A tyrosine on one of the target's strands, with an isoleucine and a phenylalanine nearby, marked the site for this design. The target was a VOC domain-containing protein, and the binder was an 88-residue minibinder. Every structure here was computed, and every statement about binding came from a prediction rather than a measurement.

Target: MDLKLEVIVLPVSDVDRAKNFYEAAGFRLDIDYVASEDFRGVQFTPPGSECSIIFGKGVTSAPPGSAQGLYLVVFDIEEARAELVGRGVDVSEVFHDGAGLFHHGHDAGRVVHEEEGDRLTGPHPDRADYGSYADFSDPDGNGWVLQEVKQRAPGR

Starting binder: MSPAEKKEAKRRRALAAFRRIVSIRALLDAAQRYGLDAVPNKFRFRFRDGSSKTLNLREALESGMTIDEFRDKAFAAAAKAVELQFLN

A model of the two together, with the target as the first chain:
Amino acid sequence: MDLKLEVIVLPVSDVDRAKNFYEAAGFRLDIDYVASEDFRGVQFTPPGSECSIIFGKGVTSAPPGSAQGLYLVVFDIEEARAELVGRGVDVSEVFHDGAGLFHHGHDAGRVVHEEEGDRLTGPHPDRADYGSYADFSDPDGNGWVLQEVKQRAPGR
Amino acid sequence: MSPAEKKEAKRRRALAAFRRIVSIRALLDAAQRYGLDAVPNKFRFRFRDGSSKTLNLREALESGMTIDEFRDKAFAAAAKAVELQFLN
């Protein structure tokens, strides 16, 4: 049985502000549907992805900005960061984990090392796949992480 | 129904319509990217009164309709429908 993640709902407080952010970031706008003053649904798809994001009015009751740990795999972390920064997105400096391991836990949308919260400046020294990161948040605080992968691990 | 129940039912119908519209957009994007043979071309809508309507993407384009015009017709039908099926 295949289970494929199709759509993720992002809670936002201001639909137009979120729409403007994701459009500027280069996500593809799929639909902006207004049914009434009480319902609006907006869908974007990150470039090259099969999974989409949905936000709007009447779409979810979750607190705005409460989505965290949304990973985007990129081929070159420095180029991806530079492109997003050039589009006006406030992306962190590239960093790596001192332990050299994939890490999911983060505070306020940031990746945090378990030991000390260490976040070492720059890409992984060997440019190991899964070892280099940068993060950013949308205007409501929903948190995204860029991760460099040039060749996916077997079984991924 | 109470006013609160009527408002919630309206919200659920709007969400269902939005999901149908998203599905149509995804199919039309695939048609543009991979060609008409890669997707179902018949969109069958069922309505609350029991009636149905079928739009045919290939026939519409062959008749000179643009894909944007077809999309708009399909979106309007999806907003009013209670069910949507994609057929070959």

The binder's first helix lay across the target's Ile31, Tyr33 and Phe39, with target Gly58 at one end and the charged Arg28 and Asp30 at the other. Each variant made swaps in the binder, starting from the best design so far, which I'll call the reference.

## Lys7→Ala

With Lys7→Ala, the binder was predicted to bind about equally well. This first-helix lysine only grazed target Asp38, and alanine made no lasting contact, so there seemed little to lose. The reference stayed.

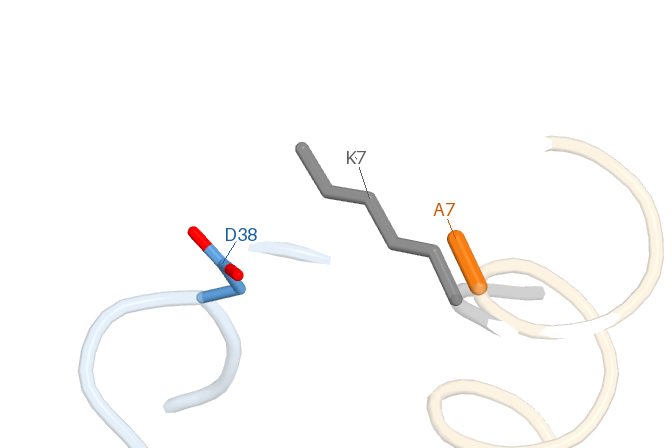
Lys7→Ala near target Asp38, with the old side chain gray, the new one orange and target residues blue. These views use one predicted model apiece and draw its polar contacts as dashes; the description keeps to bonds found in a majority of the models.

## Phe18→Val

What happened with Phe18→Val was that predicted binding fell sharply. From the first helix, the phenylalanine had rested against the target's Ile31, Tyr33, Phe39, Gly41 and Ile54. With valine, the binder could not be placed reliably. Presumably the short side chain could not fill that hydrophobic space.

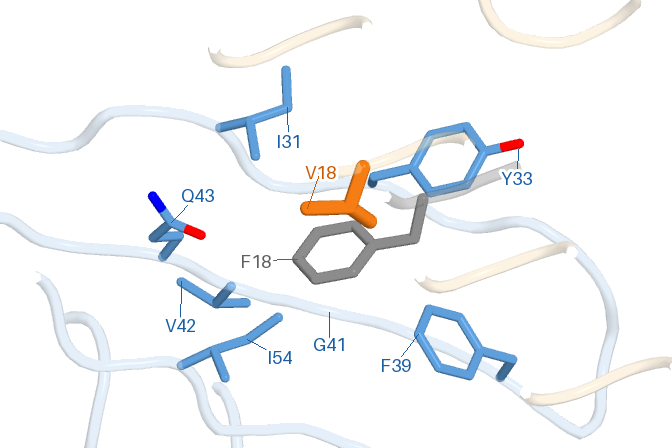
Phe18→Val among target residues including Ile31, Tyr33, Phe39 and Ile54.

## Ile21→Met

Benchmarked against the reference, Ile21→Met ranked far higher for predicted binding. Both side chains reached from the first helix to target Ile31 and Tyr33, but flexible, unbranched methionine may have fitted them more closely. Elsewhere, binder Arg33 settled against target Glu50, while binder Arg25 lost its hydrogen bond to the backbone of target Asp30. This variant became the reference.

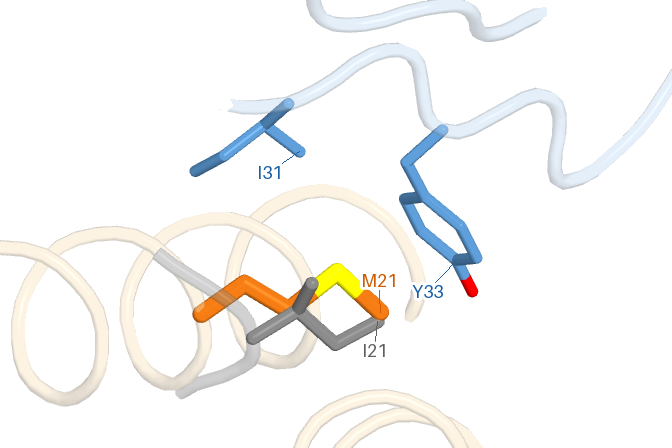
Ile21→Met beside target Ile31 and Tyr33.

## Ala79→Tyr

The Ala79→Tyr variant's modelled affinity sank below the reference. This third-helix position touched target Tyr33 before and after, so the contacts offered no clear explanation. Perhaps the ring was too bulky for a gap that suited alanine.

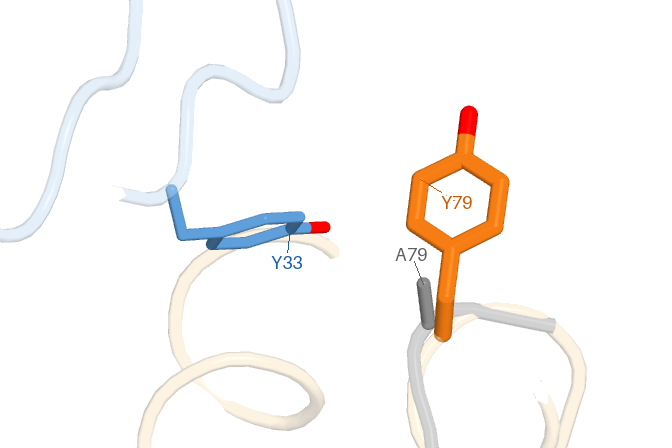
Ala79→Tyr beside target Tyr33.

## Met21→Lys

Introducing Met21→Lys greatly lowered predicted binding. Lysine still lay against target Ile31 and Tyr33, but it brought a charge, and shielding that charge from water was probably costly. Methionine stayed.

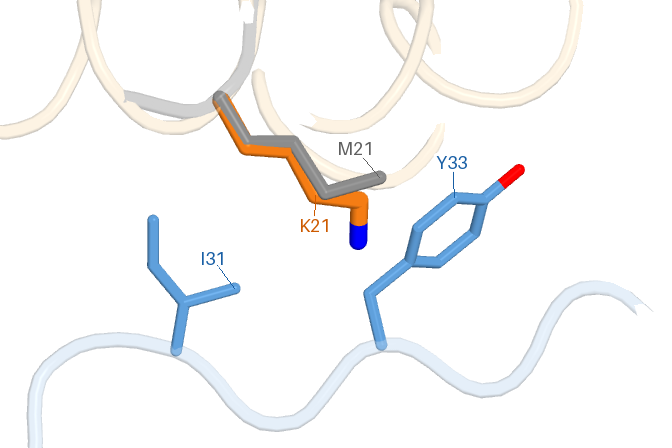
Met21→Lys beside target Ile31 and Tyr33.

## Arg12→Gln + Arg71→Lys

The computed verdict on Arg12→Gln + Arg71→Lys was improved binding. Position 12, in the first helix, had no stable hold on the target with either residue. Position 71, in the third, only brushed target Asp30 both times. The contacts did not explain the gain, and neither swap could be credited alone. Both entered the reference.

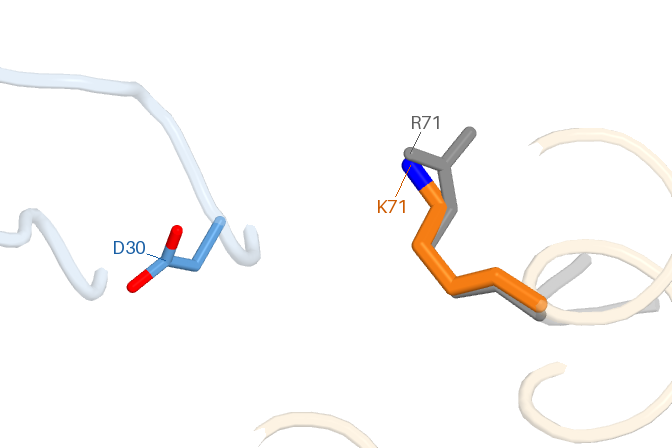
The Arg71→Lys swap near target Asp30.

## Leu15→Arg

With Leu15→Arg, the binder was expected to bind worse. Arginine kept this first-helix position's contact with target Phe39 and added a hydrogen bond to the backbone of target Gly58. However, binder Arg11 lost its own bond to that backbone, and binder Phe18 lost touch with target Val42. The new bond apparently just displaced an old one, so leucine remained.

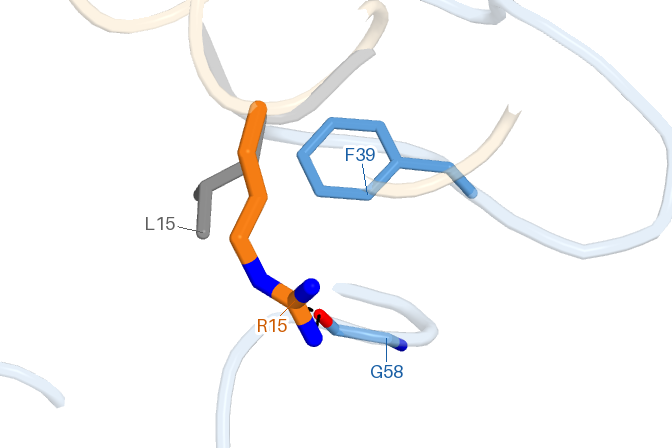
Leu15→Arg with target Phe39 and Gly58.

## Ala14→Val

What Ala14→Val did to predicted binding was send it steeply down. Alanine, in the first helix, sat against target Phe39, and valine reached target Ala35 too. But binder Arg11 lost its bond to target Gly58, binder Phe18 left target Val42, and binder Asp29 came close to the like-charged target Asp30. The branched side chain may have nudged the helix out of place.

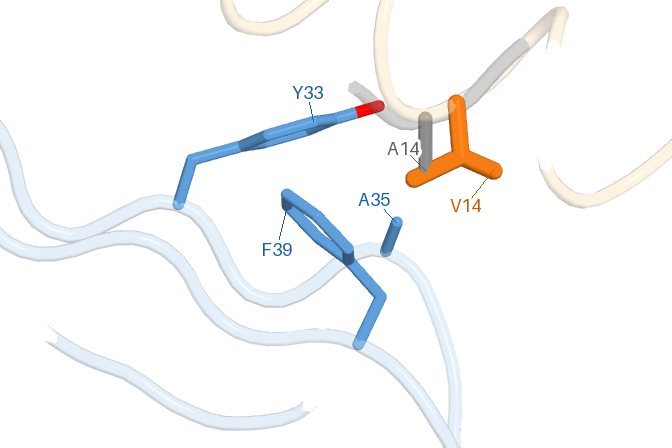
Ala14→Val with target Tyr33, Ala35 and Phe39.

## Ala14→Arg

Set against the reference, Ala14→Arg ranked lower for computed binding. Arginine kept the contact with target Phe39, added one with Ala35 and hydrogen-bonded to Ser36, while binder Arg25 gained a salt bridge with target Asp30. Those gains did not explain the drop. Plausibly the space favored a small residue, with flexible arginine escaping the squeeze more easily than valine. Alanine stayed.

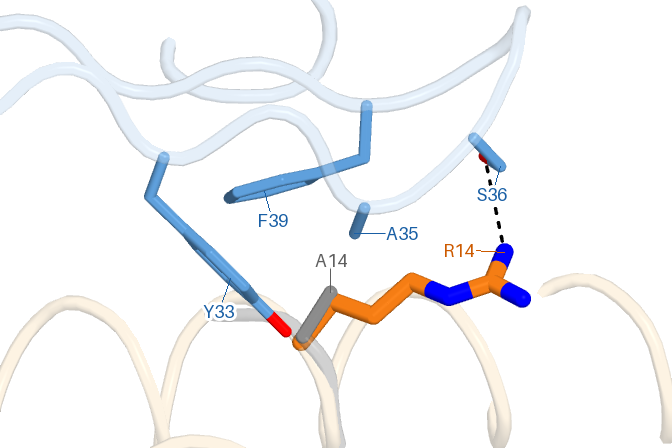
Ala14→Arg with target Tyr33, Ala35, Ser36 and Phe39.

## Arg33→Phe + Tyr34→Trp

The Arg33→Phe + Tyr34→Trp variant's predicted affinity fell below the reference. In the binder's first helix, Arg33 had leaned on target Glu50 and formed a salt bridge with it, while Tyr34 skimmed the same loop residue. Neither replacement held a contact, and the pair was dropped.

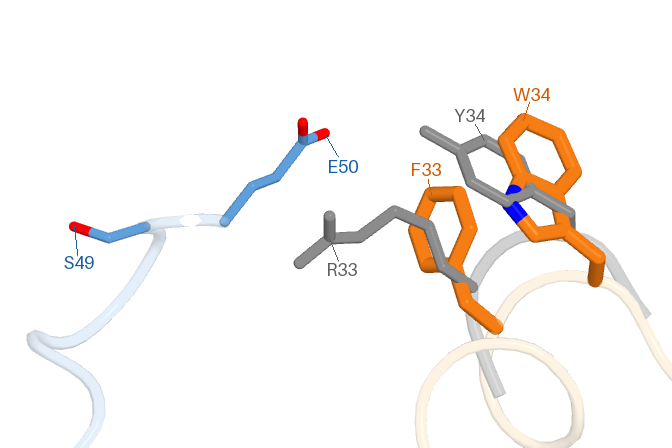
Arg33→Phe + Tyr34→Trp near target Ser49 and Glu50.

## Arg33→Phe

Introducing Arg33→Phe alone also lowered predicted binding. The packing and salt bridge with target Glu50 vanished again. This swap was therefore harmful by itself, probably because an uncharged ring could not pair with the glutamate.

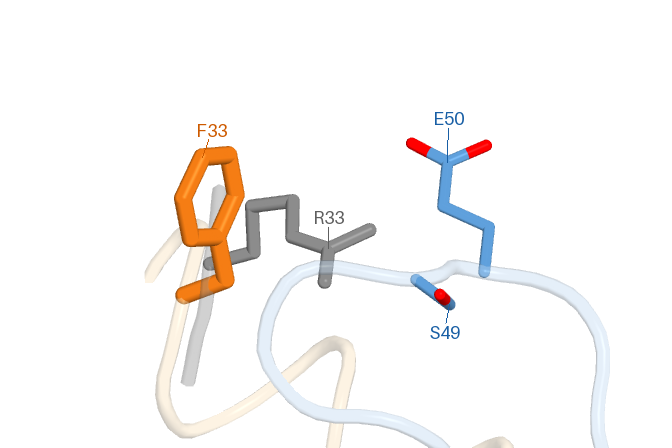
Arg33→Phe near target Ser49 and Glu50.

## Arg25→Gln

The verdict on Arg25→Gln was better predicted binding. The first-helix arginine had rested on target Asp30, but close to the positive charge of target Arg28. Neutral glutamine kept that packing and likely relieved the repulsion. Binder Lys71 also gained a hydrogen bond to the backbone of target Asp30. This became the reference.

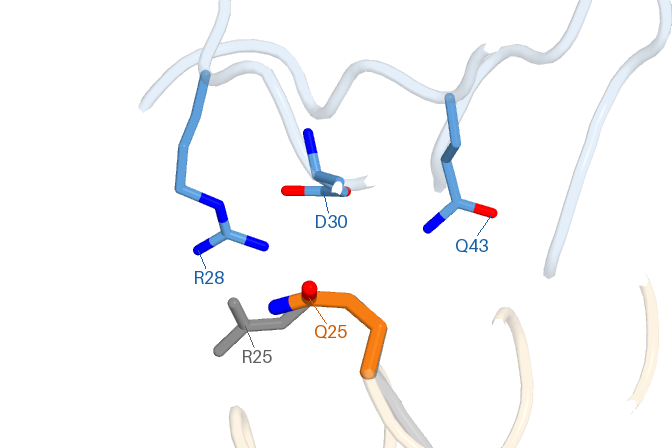
Arg25→Gln with target Arg28, Asp30 and Gln43.

## Ala77→Pro

With Ala77→Pro, the binder was modelled as binding worse. Neither residue kept a contact with the target, so the cause was probably indirect. Proline tends to break helices, and it may have distorted the third helix here.

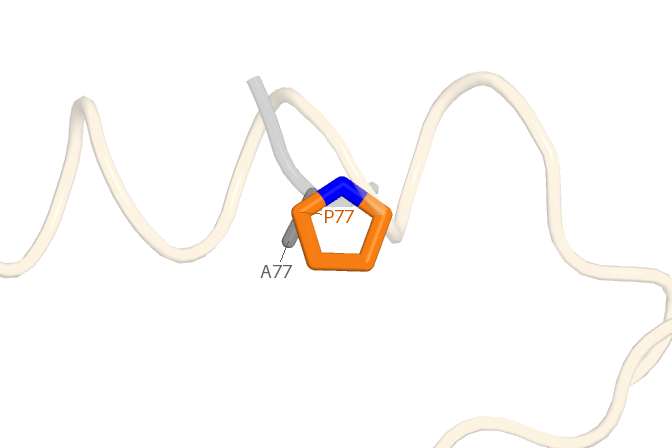
Ala77→Pro, with no target residue near enough to be drawn.

## Met21→Phe + Asp29→Lys

What happened with Met21→Phe + Asp29→Lys was that computed binding plunged. Both swaps lay in the first helix. Phenylalanine still met target Ile31 and Tyr33. Lysine replaced a salt bridge to target Arg28 with a like-charge encounter, though it hydrogen-bonded to the backbone of target Glu50.

Binder Lys7 gained packing and a salt bridge with target Asp38, and binder Gln25 a hydrogen bond to target Asp30. Meanwhile, binder Val22 and Ala79 parted from target Gln43 and Tyr33, respectively. Repulsion, crowding or both could have caused the drop, and neither swap was kept.

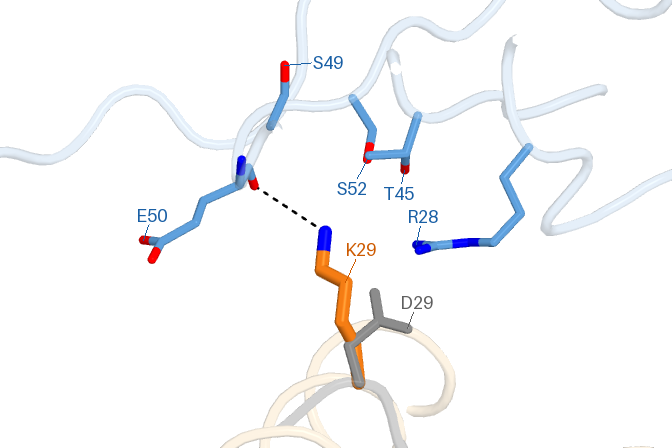
The Asp29→Lys swap among target residues including Arg28 and Glu50.

## Ala14→Val + Tyr34→Leu

Compared with the reference, Ala14→Val + Tyr34→Leu ranked far lower for predicted binding. Valine again touched target Ala35 as well as Phe39, and leucine gave up the faint contact with target Glu50. Binder Arg11, Phe18 and Val22 lost their packing against target Gly58, Val42 and Gln43, respectively. Valine had done comparable harm alone, making it the likelier cause.

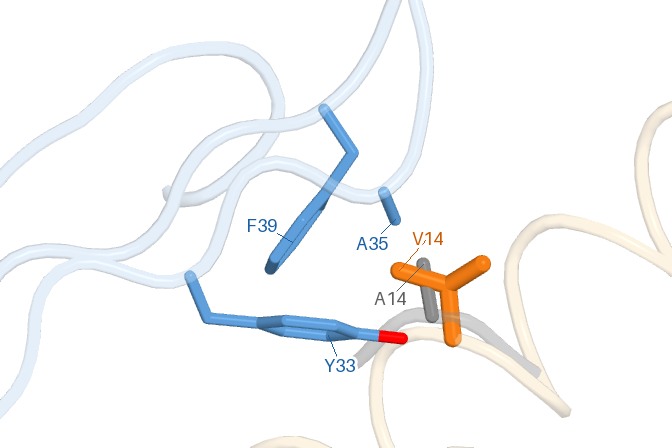
The Ala14→Val swap with target Tyr33, Ala35 and Phe39.

## Arg11→His

The Arg11→His variant's expected affinity stayed about level with the reference. Histidine preserved this first-helix position's packing and backbone hydrogen bond at target Gly58, and also touched target Phe39. Either residue seemed able to do the job, and the reference kept arginine.

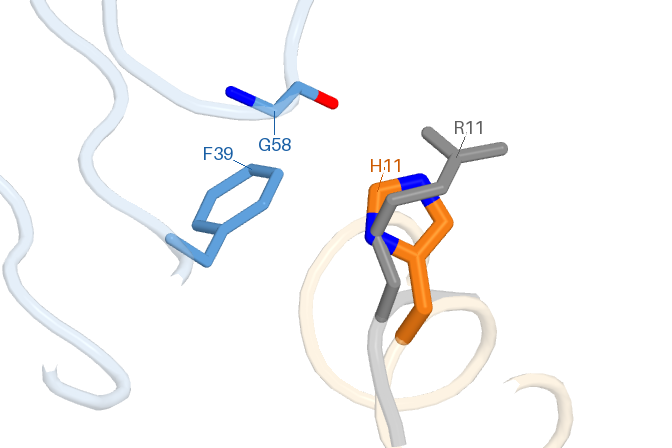
Arg11→His with target Phe39 and Gly58.

## What the predictions favored

The best design carried Arg12→Gln + Ile21→Met + Arg25→Gln + Arg71→Lys. It was predicted to bind far better than the start, with a confidently modelled interface.

Final binder: MSPAEKKEAKRQRALAAFRRMVSIQALLDAAQRYGLDAVPNKFRFRFRDGSSKTLNLREALESGMTIDEFKDKAFAAAAKAVELQFLN

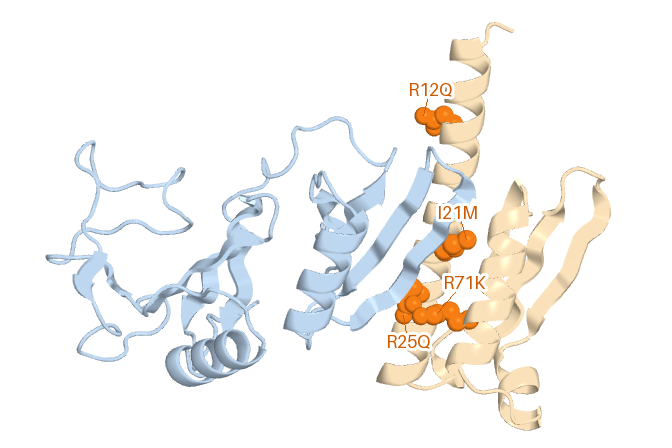
The final complex, with the target pale blue, the binder pale orange and side chains that differ from the start as orange spheres.

The predictions favored a hydrophobic helix face over the target's Ile31, Tyr33 and Phe39. On the binder, that meant a large aromatic ring at 18, flexible and uncharged methionine at 21, leucine at 15, and small alanines at 14 and 79.

Around that core, they favored matching the target's polar groups. Binder Asp29 paired with target Arg28, binder Arg33 with target Glu50, and neutral glutamine suited position 25. Arginine or histidine at 11 could bond to the backbone of target Gly58.

They argued against shrinking binder position 18, putting positive charge at 15 or 21 or near target Arg28, enlarging 14 or 79, and placing proline in the third helix, even where a swap added contacts.